Designing a minibinder for the ATP synthase epsilon chain

The target is the ATP synthase epsilon chain from Chrysiogenaceae, possibly a single domain of it.

Target sequence: MAEKIRLELVTPTKQLLSVDVDSISMVGTEGDFSVLPNHTPMLTTLEMGELSYQVNGETHFVFVDWGFCEVLPDKVIILAETSELAFDIDVEEAKRLRAEAQAILDQKRAEDDVIFEQARVELLKQIARLGVASKIRM

Starting design: HEIEELLQRRLEGMVERFIVLLREAIEAAKTGREAALRYGRKVVSDAEARVRFVQRYGSFDDRELIAVIRELIEVLENQ

Structure prediction before any mutation:
Amino acid sequence: MAEKIRLELVTPTKQLLSVDVDSISMVGTEGDFSVLPNHTPMLTTLEMGELSYQVNGETHFVFVDWGFCEVLPDKVIILAETSELAFDIDVEEAKRLRAEAQAILDQKRAEDDVIFEQARVELLKQIARLGVASKIRM
Amino acid sequence: HEIEELLQRRLEGMVERFIVLLREAIEAAKTGREAALRYGRKVVSDAEARVRFVQRYGSFDDRELIAVIRELIEVLENQ
């Protein structure tokens, strides 16, 4: 009677997840979205940020970069450009990349809109990676 | 090798289902019903990002996908 959802998360380099879960949630500034068994089918674009899923009362946290999400009654398929389990996030790398992006944004002389936009996206990415990593640390 | 094959299978499958959804959205949008037009615009908004992902990581012809997206846009603009 208890239904599960097959969560598949695939990136260009690996299948990060292929597990049966009780629920899936994305947390963002626009609110929480939860997917339960028998959810109405939909296709959506992933926002960069945190994904969590629950298995038998345990919550697992995942960083998801931009990608696609397809919801079906019994499965969720996610194709993301990059994704990392919270445990696998290299915190020192993320801190370094955050600092580098911030330094570019702090430059008043930079007039290349492309360079600033790339740095802004990179900063947001590293903040999100660090946020997800903090979910499982002391 | 195994992971790349998995990615291509999942991406191809998702593109095939998305093309079906696009064609259904086209037919619905032709009715002029407001709910169908709203849904079609949402699908178009999602489609541009999907095309970029397919072009970067897919190893298959995306011309049908692009053509169907353009058809939906055209139908929505004529309503």

The starting design is a helical minibinder of 79 residues, and its model does not settle into any reliable position on the target. All structures here are predicted, and every effect on binding is a computational judgment of the modelled interface, with nothing measured. Swaps always refer to the binder, and each new design is built from and compared with the best design so far.

1. Problem: What does L6Y, in the first helix, do to the starting design? Solution: It is predicted to diminish binding. Tyrosine replaces a branched hydrocarbon with a larger ring bearing a hydroxyl, but neither version docks convincingly, so no contact explains the difference.

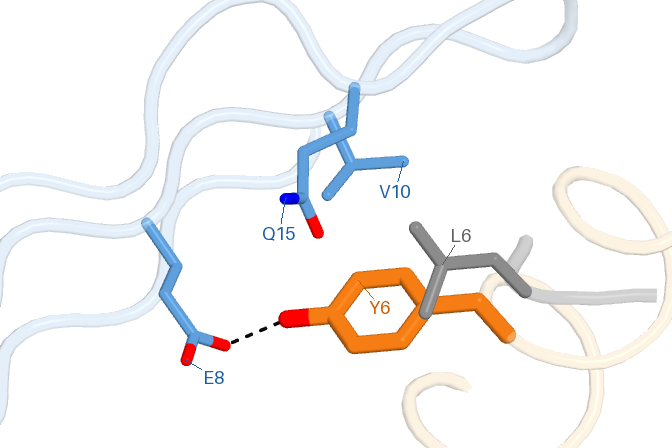
L6Y near target E8, V10 and Q15, with the old side chain gray, the new one orange and target residues blue. Here and below, any dashes link polar atoms that lie close in one sampled model; a bond that most other predictions lack is treated as absent in the text.

2. Problem: How does R17E, a charge reversal in the first helix, fare? Solution: Predicted affinity is lower. The binder's placement is uncertain with either charge, so the loss cannot be traced to a particular partner on the target.

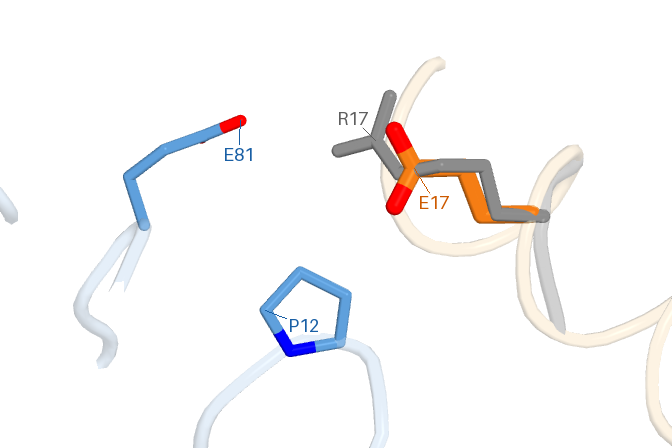
R17E with target P12 and E81, the old binder overlaid on the new pose.

3. Problem: What happens with I3V+M14E+F18Q, all in the first helix? Solution: The combination is computed to be unfavorable. Two large hydrophobic side chains turn polar, which may remove useful binding surface, but there is no dependable pose before or after and no swap is isolated. The starting design stays the best so far.

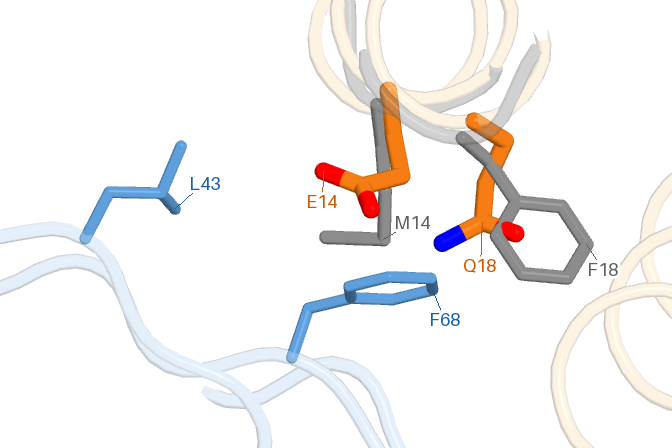
M14E and F18Q with target L43 and F68, the old binder overlaid on the new pose.

4. Problem: What about I3V+L7F+D46H, spread over the first two helices? Solution: This set is predicted to boost binding, and the binder now takes a defined position. Its F7 nestles against target V10, T11, P12 and L79, a largely nonpolar patch that suits an aromatic ring. V3 meets target T13 and K14, while H46 grazes target T29, E30 and T45. This design alone cannot apportion the credit, and all three swaps are carried forward.

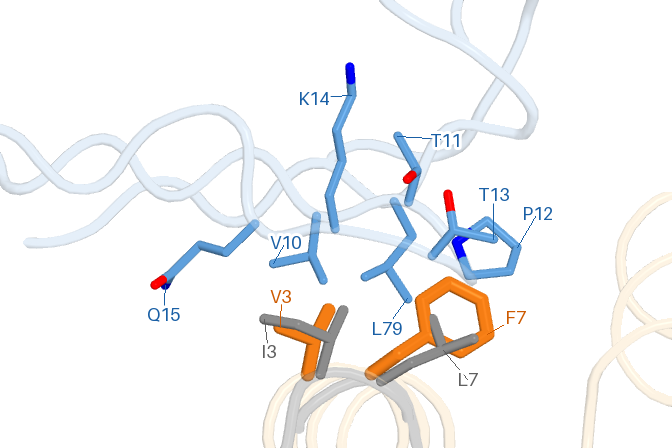
L7F and I3V with target V10, T11, P12, T13, K14, Q15 and L79.

5. Problem: How does the first helix respond to V3E+F7M+L11Y? Solution: Predicted affinity is far lower, and the defined pose disappears. Before the swaps, V3 lies against target T13 and K14, F7 covers the patch around target P12, and L11 touches target L79. Any of these changes could be responsible.

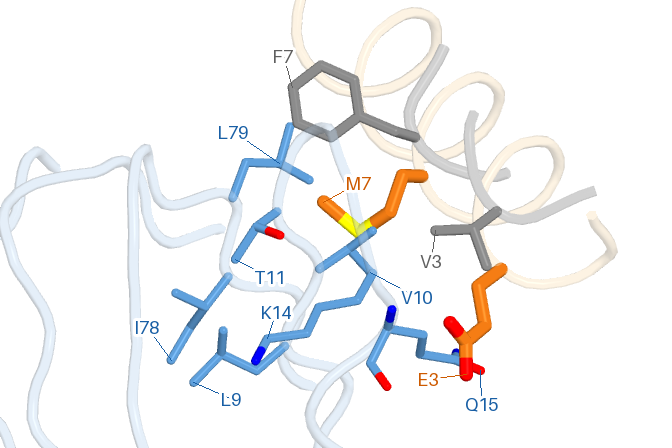
F7M and V3E overlaid on the earlier pose, with target V10, T11, K14, Q15 and L79.

6. Problem: What is the effect of F7Q alone? Solution: It is expected to reduce affinity sharply, and the binder no longer docks reliably. Glutamine's polar amide is probably a poor substitute for a flat hydrophobic ring against target V10, P12 and L79.

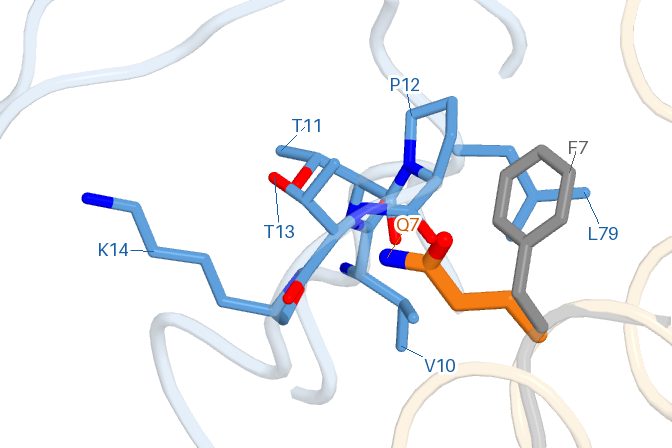
F7Q overlaid on the earlier pose, with target V10, T11, P12 and L79.

7. Problem: What follows from F53V, in the second helix? Solution: The swap is predicted to diminish binding. The binder's F53 spans target W66, F68, A80 and E81, whereas valine keeps only W66. The shorter side chain seems unable to cover this aromatic surface.

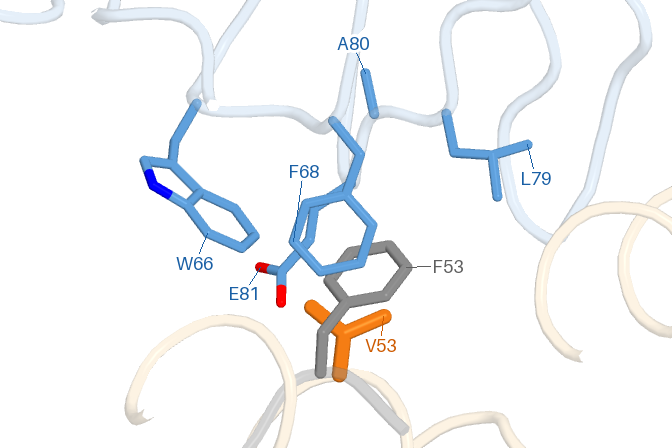
F53V with target W66, F68, L79, A80 and E81.

8. Problem: How does F7H+R50H+F53M compare with the best design so far? Solution: It is computed to be highly unfavorable, with no trustworthy pose. Both phenylalanines that rest on the target are replaced, along with R50, which lies against target F68. Histidine is smaller and more polar than phenylalanine, and methionine has no ring, but their effects cannot be separated here.

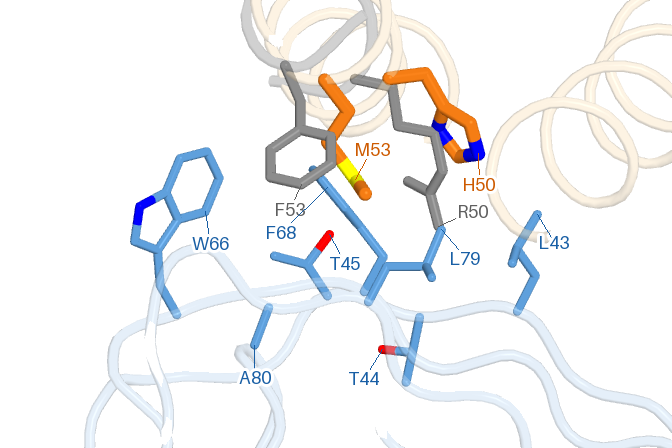
R50H and F53M overlaid on the earlier pose, with target L43, T45, W66, F68 and A80.

9. Problem: What does L11W, one helical turn from F7, do? Solution: Predicted affinity drops steeply, and the placement becomes uncertain. The binder's L11 sits against target L79. Tryptophan is also hydrophobic, so its bulk is the likelier problem, a reading consistent with the earlier design containing L11Y.

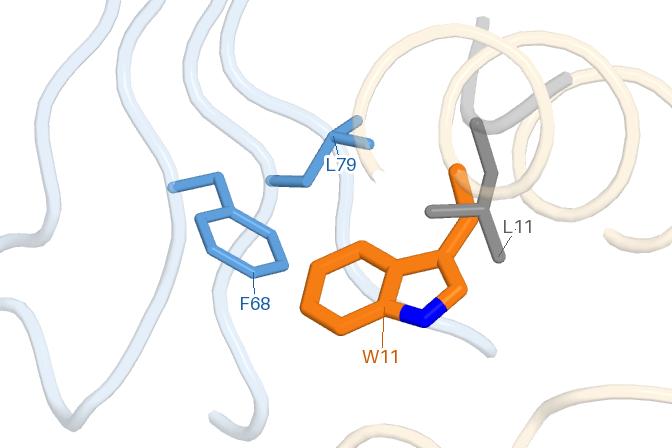
L11W with target F68 and L79.

10. Problem: What comes of A49F, in the second helix? Solution: Predicted binding is essentially unchanged. Alanine only brushes target W66 and F68, while phenylalanine presses against both and reaches target T45. The added contact brings no clear benefit, and A49 stays.

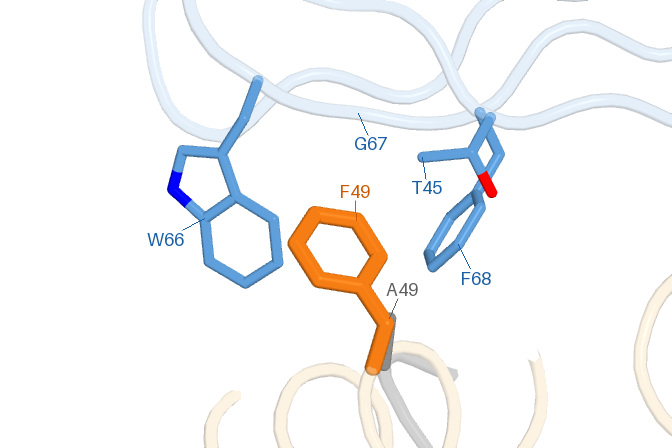
A49F with target T45, W66, G67 and F68.

11. Problem: How does L6K+F7L+F18I, in the first helix, fare? Solution: It is predicted to diminish binding greatly, and the model finds no settled position. Beforehand, L6 touches target Q15, F18 rests on target L43, and F7 occupies its nonpolar patch. Two rings go and a charge arrives together, so no single swap can be blamed.

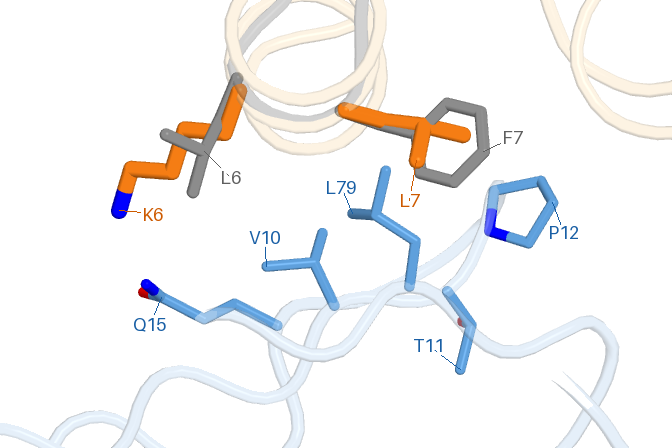
F7L and L6K overlaid on the earlier pose, with target V10, T11, P12, Q15 and L79.

12. Problem: What does F7L do by itself? Solution: Predicted affinity is again far lower, and the pose is lost. This swap restores the starting leucine while keeping V3 and H46, so it shows that the gain in design 4 depends on F7. Hydrophobicity alone appears insufficient against target V10, T11, P12 and L79, and the ring's breadth probably matters.

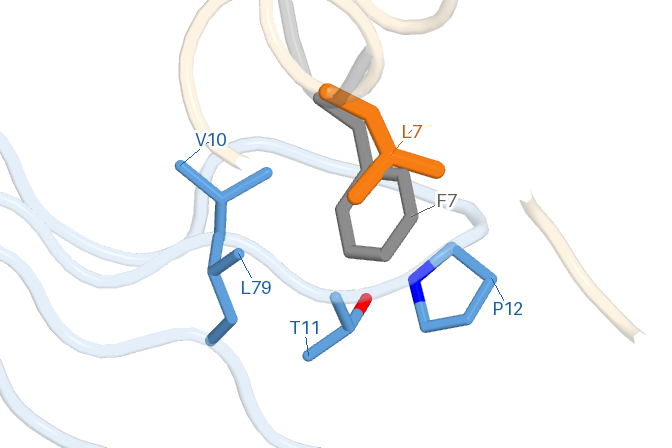
F7L with target V10, T11, P12 and L79.

13. Problem: How does A49Y compare with the best design so far? Solution: It is computed to be about neutral. Tyrosine extends alanine's faint contact to lie against target T45, W66, G67 and F68, and it hydrogen bonds to the backbone of target L46 and G67. The binder's H46 also gains a hydrogen bond to target E30, and its R50 one to the backbone of target L43. These contacts do not explain the flat result, and A49 is retained.

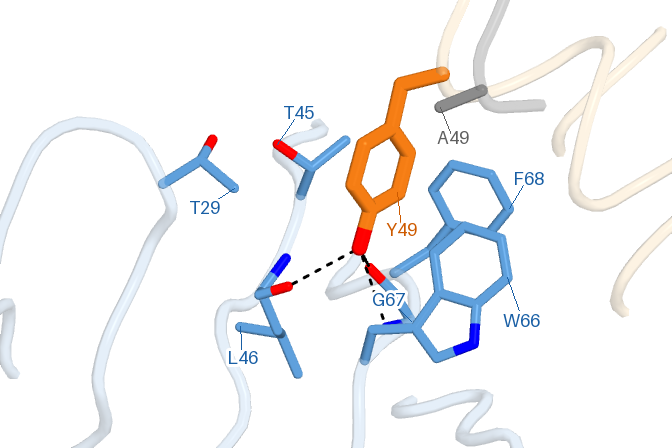
A49Y with target T45, L46, W66, G67 and F68.

14. Problem: What happens with F7G, which removes the side chain? Solution: It is expected to reduce affinity severely, with no reliable docking. Glycine offers nothing to cover target V10, P12 and L79, and its flexibility may also loosen the first helix.

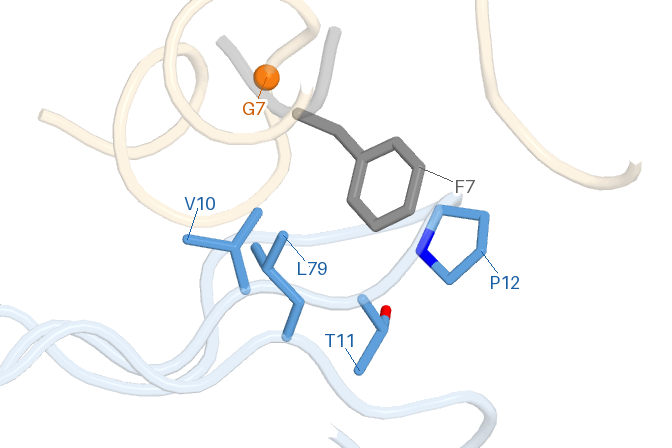
F7G overlaid on the earlier pose, with target V10, T11, P12 and L79.

15. Problem: What is the effect of E12R, a charge reversal in the first helix? Solution: Predicted affinity is higher. Neither side chain makes lasting contact with the target, so direct interactions do not account for the gain. The target is acidic overall, and a more positive binder may suit it, though that is only an inference. E12R joins the best design so far.

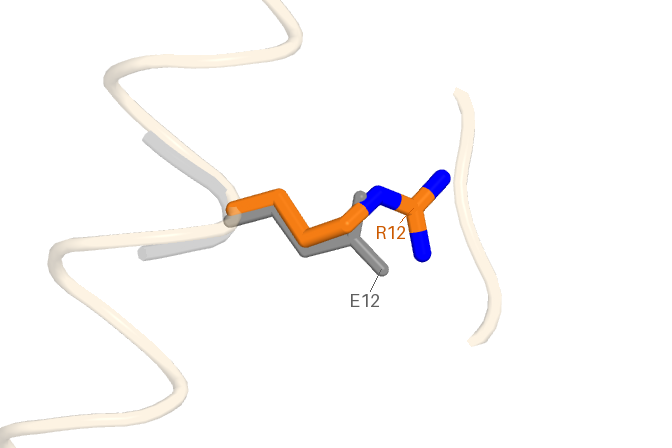
E12R, with no target residue close enough to be drawn.

16. Problem: What does K42N, in the second helix, change? Solution: Predicted affinity stays about level. The binder's K42 forms a salt bridge with target E30, and asparagine replaces it with a hydrogen bond to the same residue. A neutral polar partner seems to serve this target loop about as well as a charged one. K42 is kept.

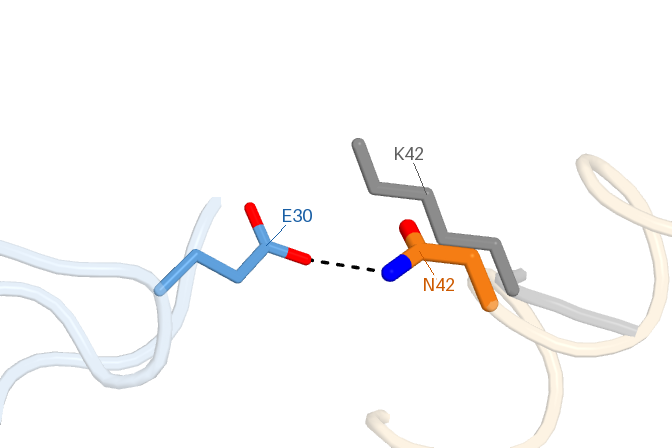
K42N with target E30.

17. Problem: How does F7E fare in the design that now carries R12? Solution: The swap is computed to be strongly unfavorable, and the binder loses its defined placement. Glutamate gives up the ring's contacts with target V10, T11, P12 and L79, and burying its charge there would probably be costly.

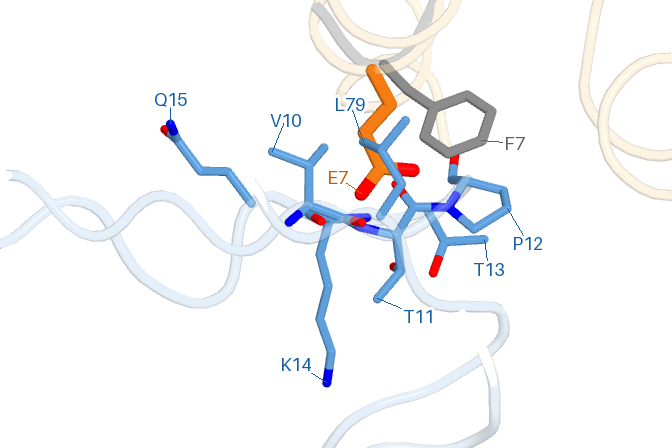
F7E overlaid on the earlier pose, with target V10, T11, P12 and L79.

18. Problem: What results from R50M, in the second helix? Solution: It is predicted to boost binding substantially. In the best design so far, R50 lies against target L43 and F68 and hydrogen bonds to target T45. Methionine keeps only the F68 contact, but the binder's F18 now reaches target F68 too. A flexible, uncharged side chain plausibly suits this hydrophobic spot and lets its neighbors close in. R50M is carried forward.

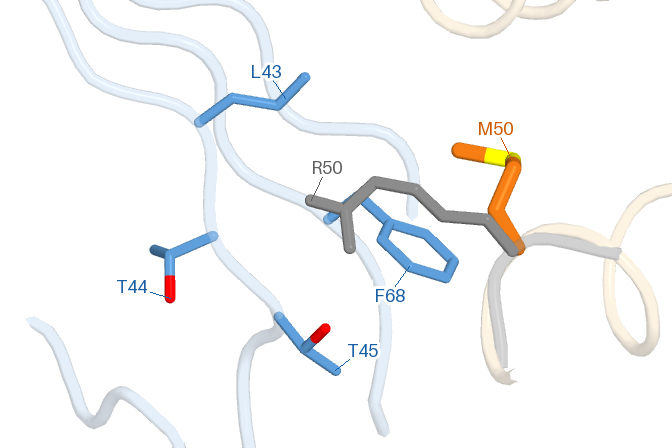
R50M with target L43, T44, T45 and F68.

19. Problem: What does F7V do with M50 in place? Solution: Predicted affinity is much lower. Valine still touches target V10 and P12 but loses T11 and L79, and the binder's R10 also loses contact with target L79. The small side chain apparently fills only part of the patch, so F7 stays.

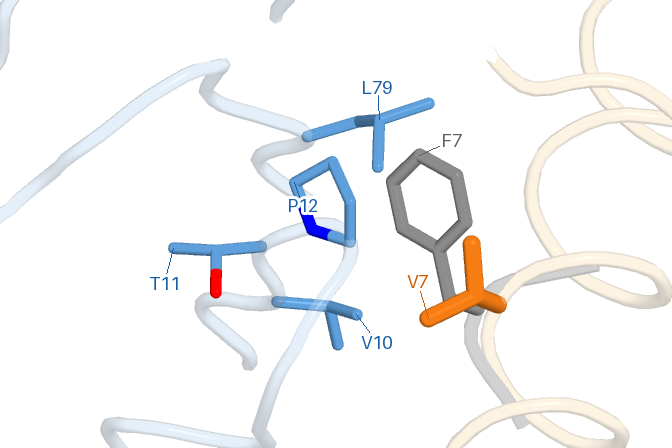
F7V with target V10, T11, P12 and L79.

The best design overall is design 18, which differs from the start by I3V+L7F+E12R+D46H+R50M. Its predicted binding is far stronger, and its interface is modelled with confidence.

Final design: HEVEELFQRRLRGMVERFIVLLREAIEAAKTGREAALRYGRKVVSHAEAMVRFVQRYGSFDDRELIAVIRELIEVLENQ

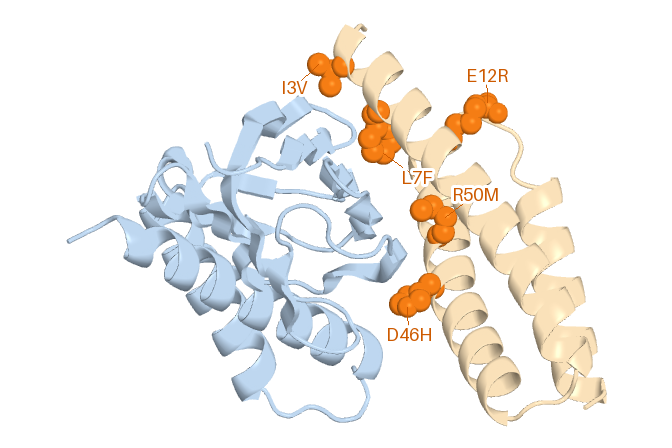
The final complex, with the target pale blue, the binder pale orange and side chains that differ from the start as orange spheres.

The predictions favor two helices laying hydrophobic side chains across the target's strands. Binder position 7 needs phenylalanine against target V10, T11, P12 and L79, since every smaller, polar or charged substitute tested alone is computed to be much worse. Position 53 prefers phenylalanine to valine near target W66 and F68. Position 50 prefers methionine to arginine against target F68, and position 11 prefers leucine to tryptophan beside target L79. The binder's M14, F18 and L21 extend this nonpolar surface over target L43, though none is tested alone.

Polar contacts surround this core in the final model. Binder R10, R17, K42 and R56 form salt bridges with target E8, E70, E30 and E81, respectively, while binder H46 and Y57 hydrogen bond to target T45 and E81. Position 42 tolerates asparagine, and arginine is favored over glutamate at position 12 despite having no steady contact.

The predictions argue against removing the rings at positions 7 and 53, crowding position 11, or putting charge into the hydrophobic core. They also give no reason to enlarge position 49, where extra contacts leave predicted affinity about the same.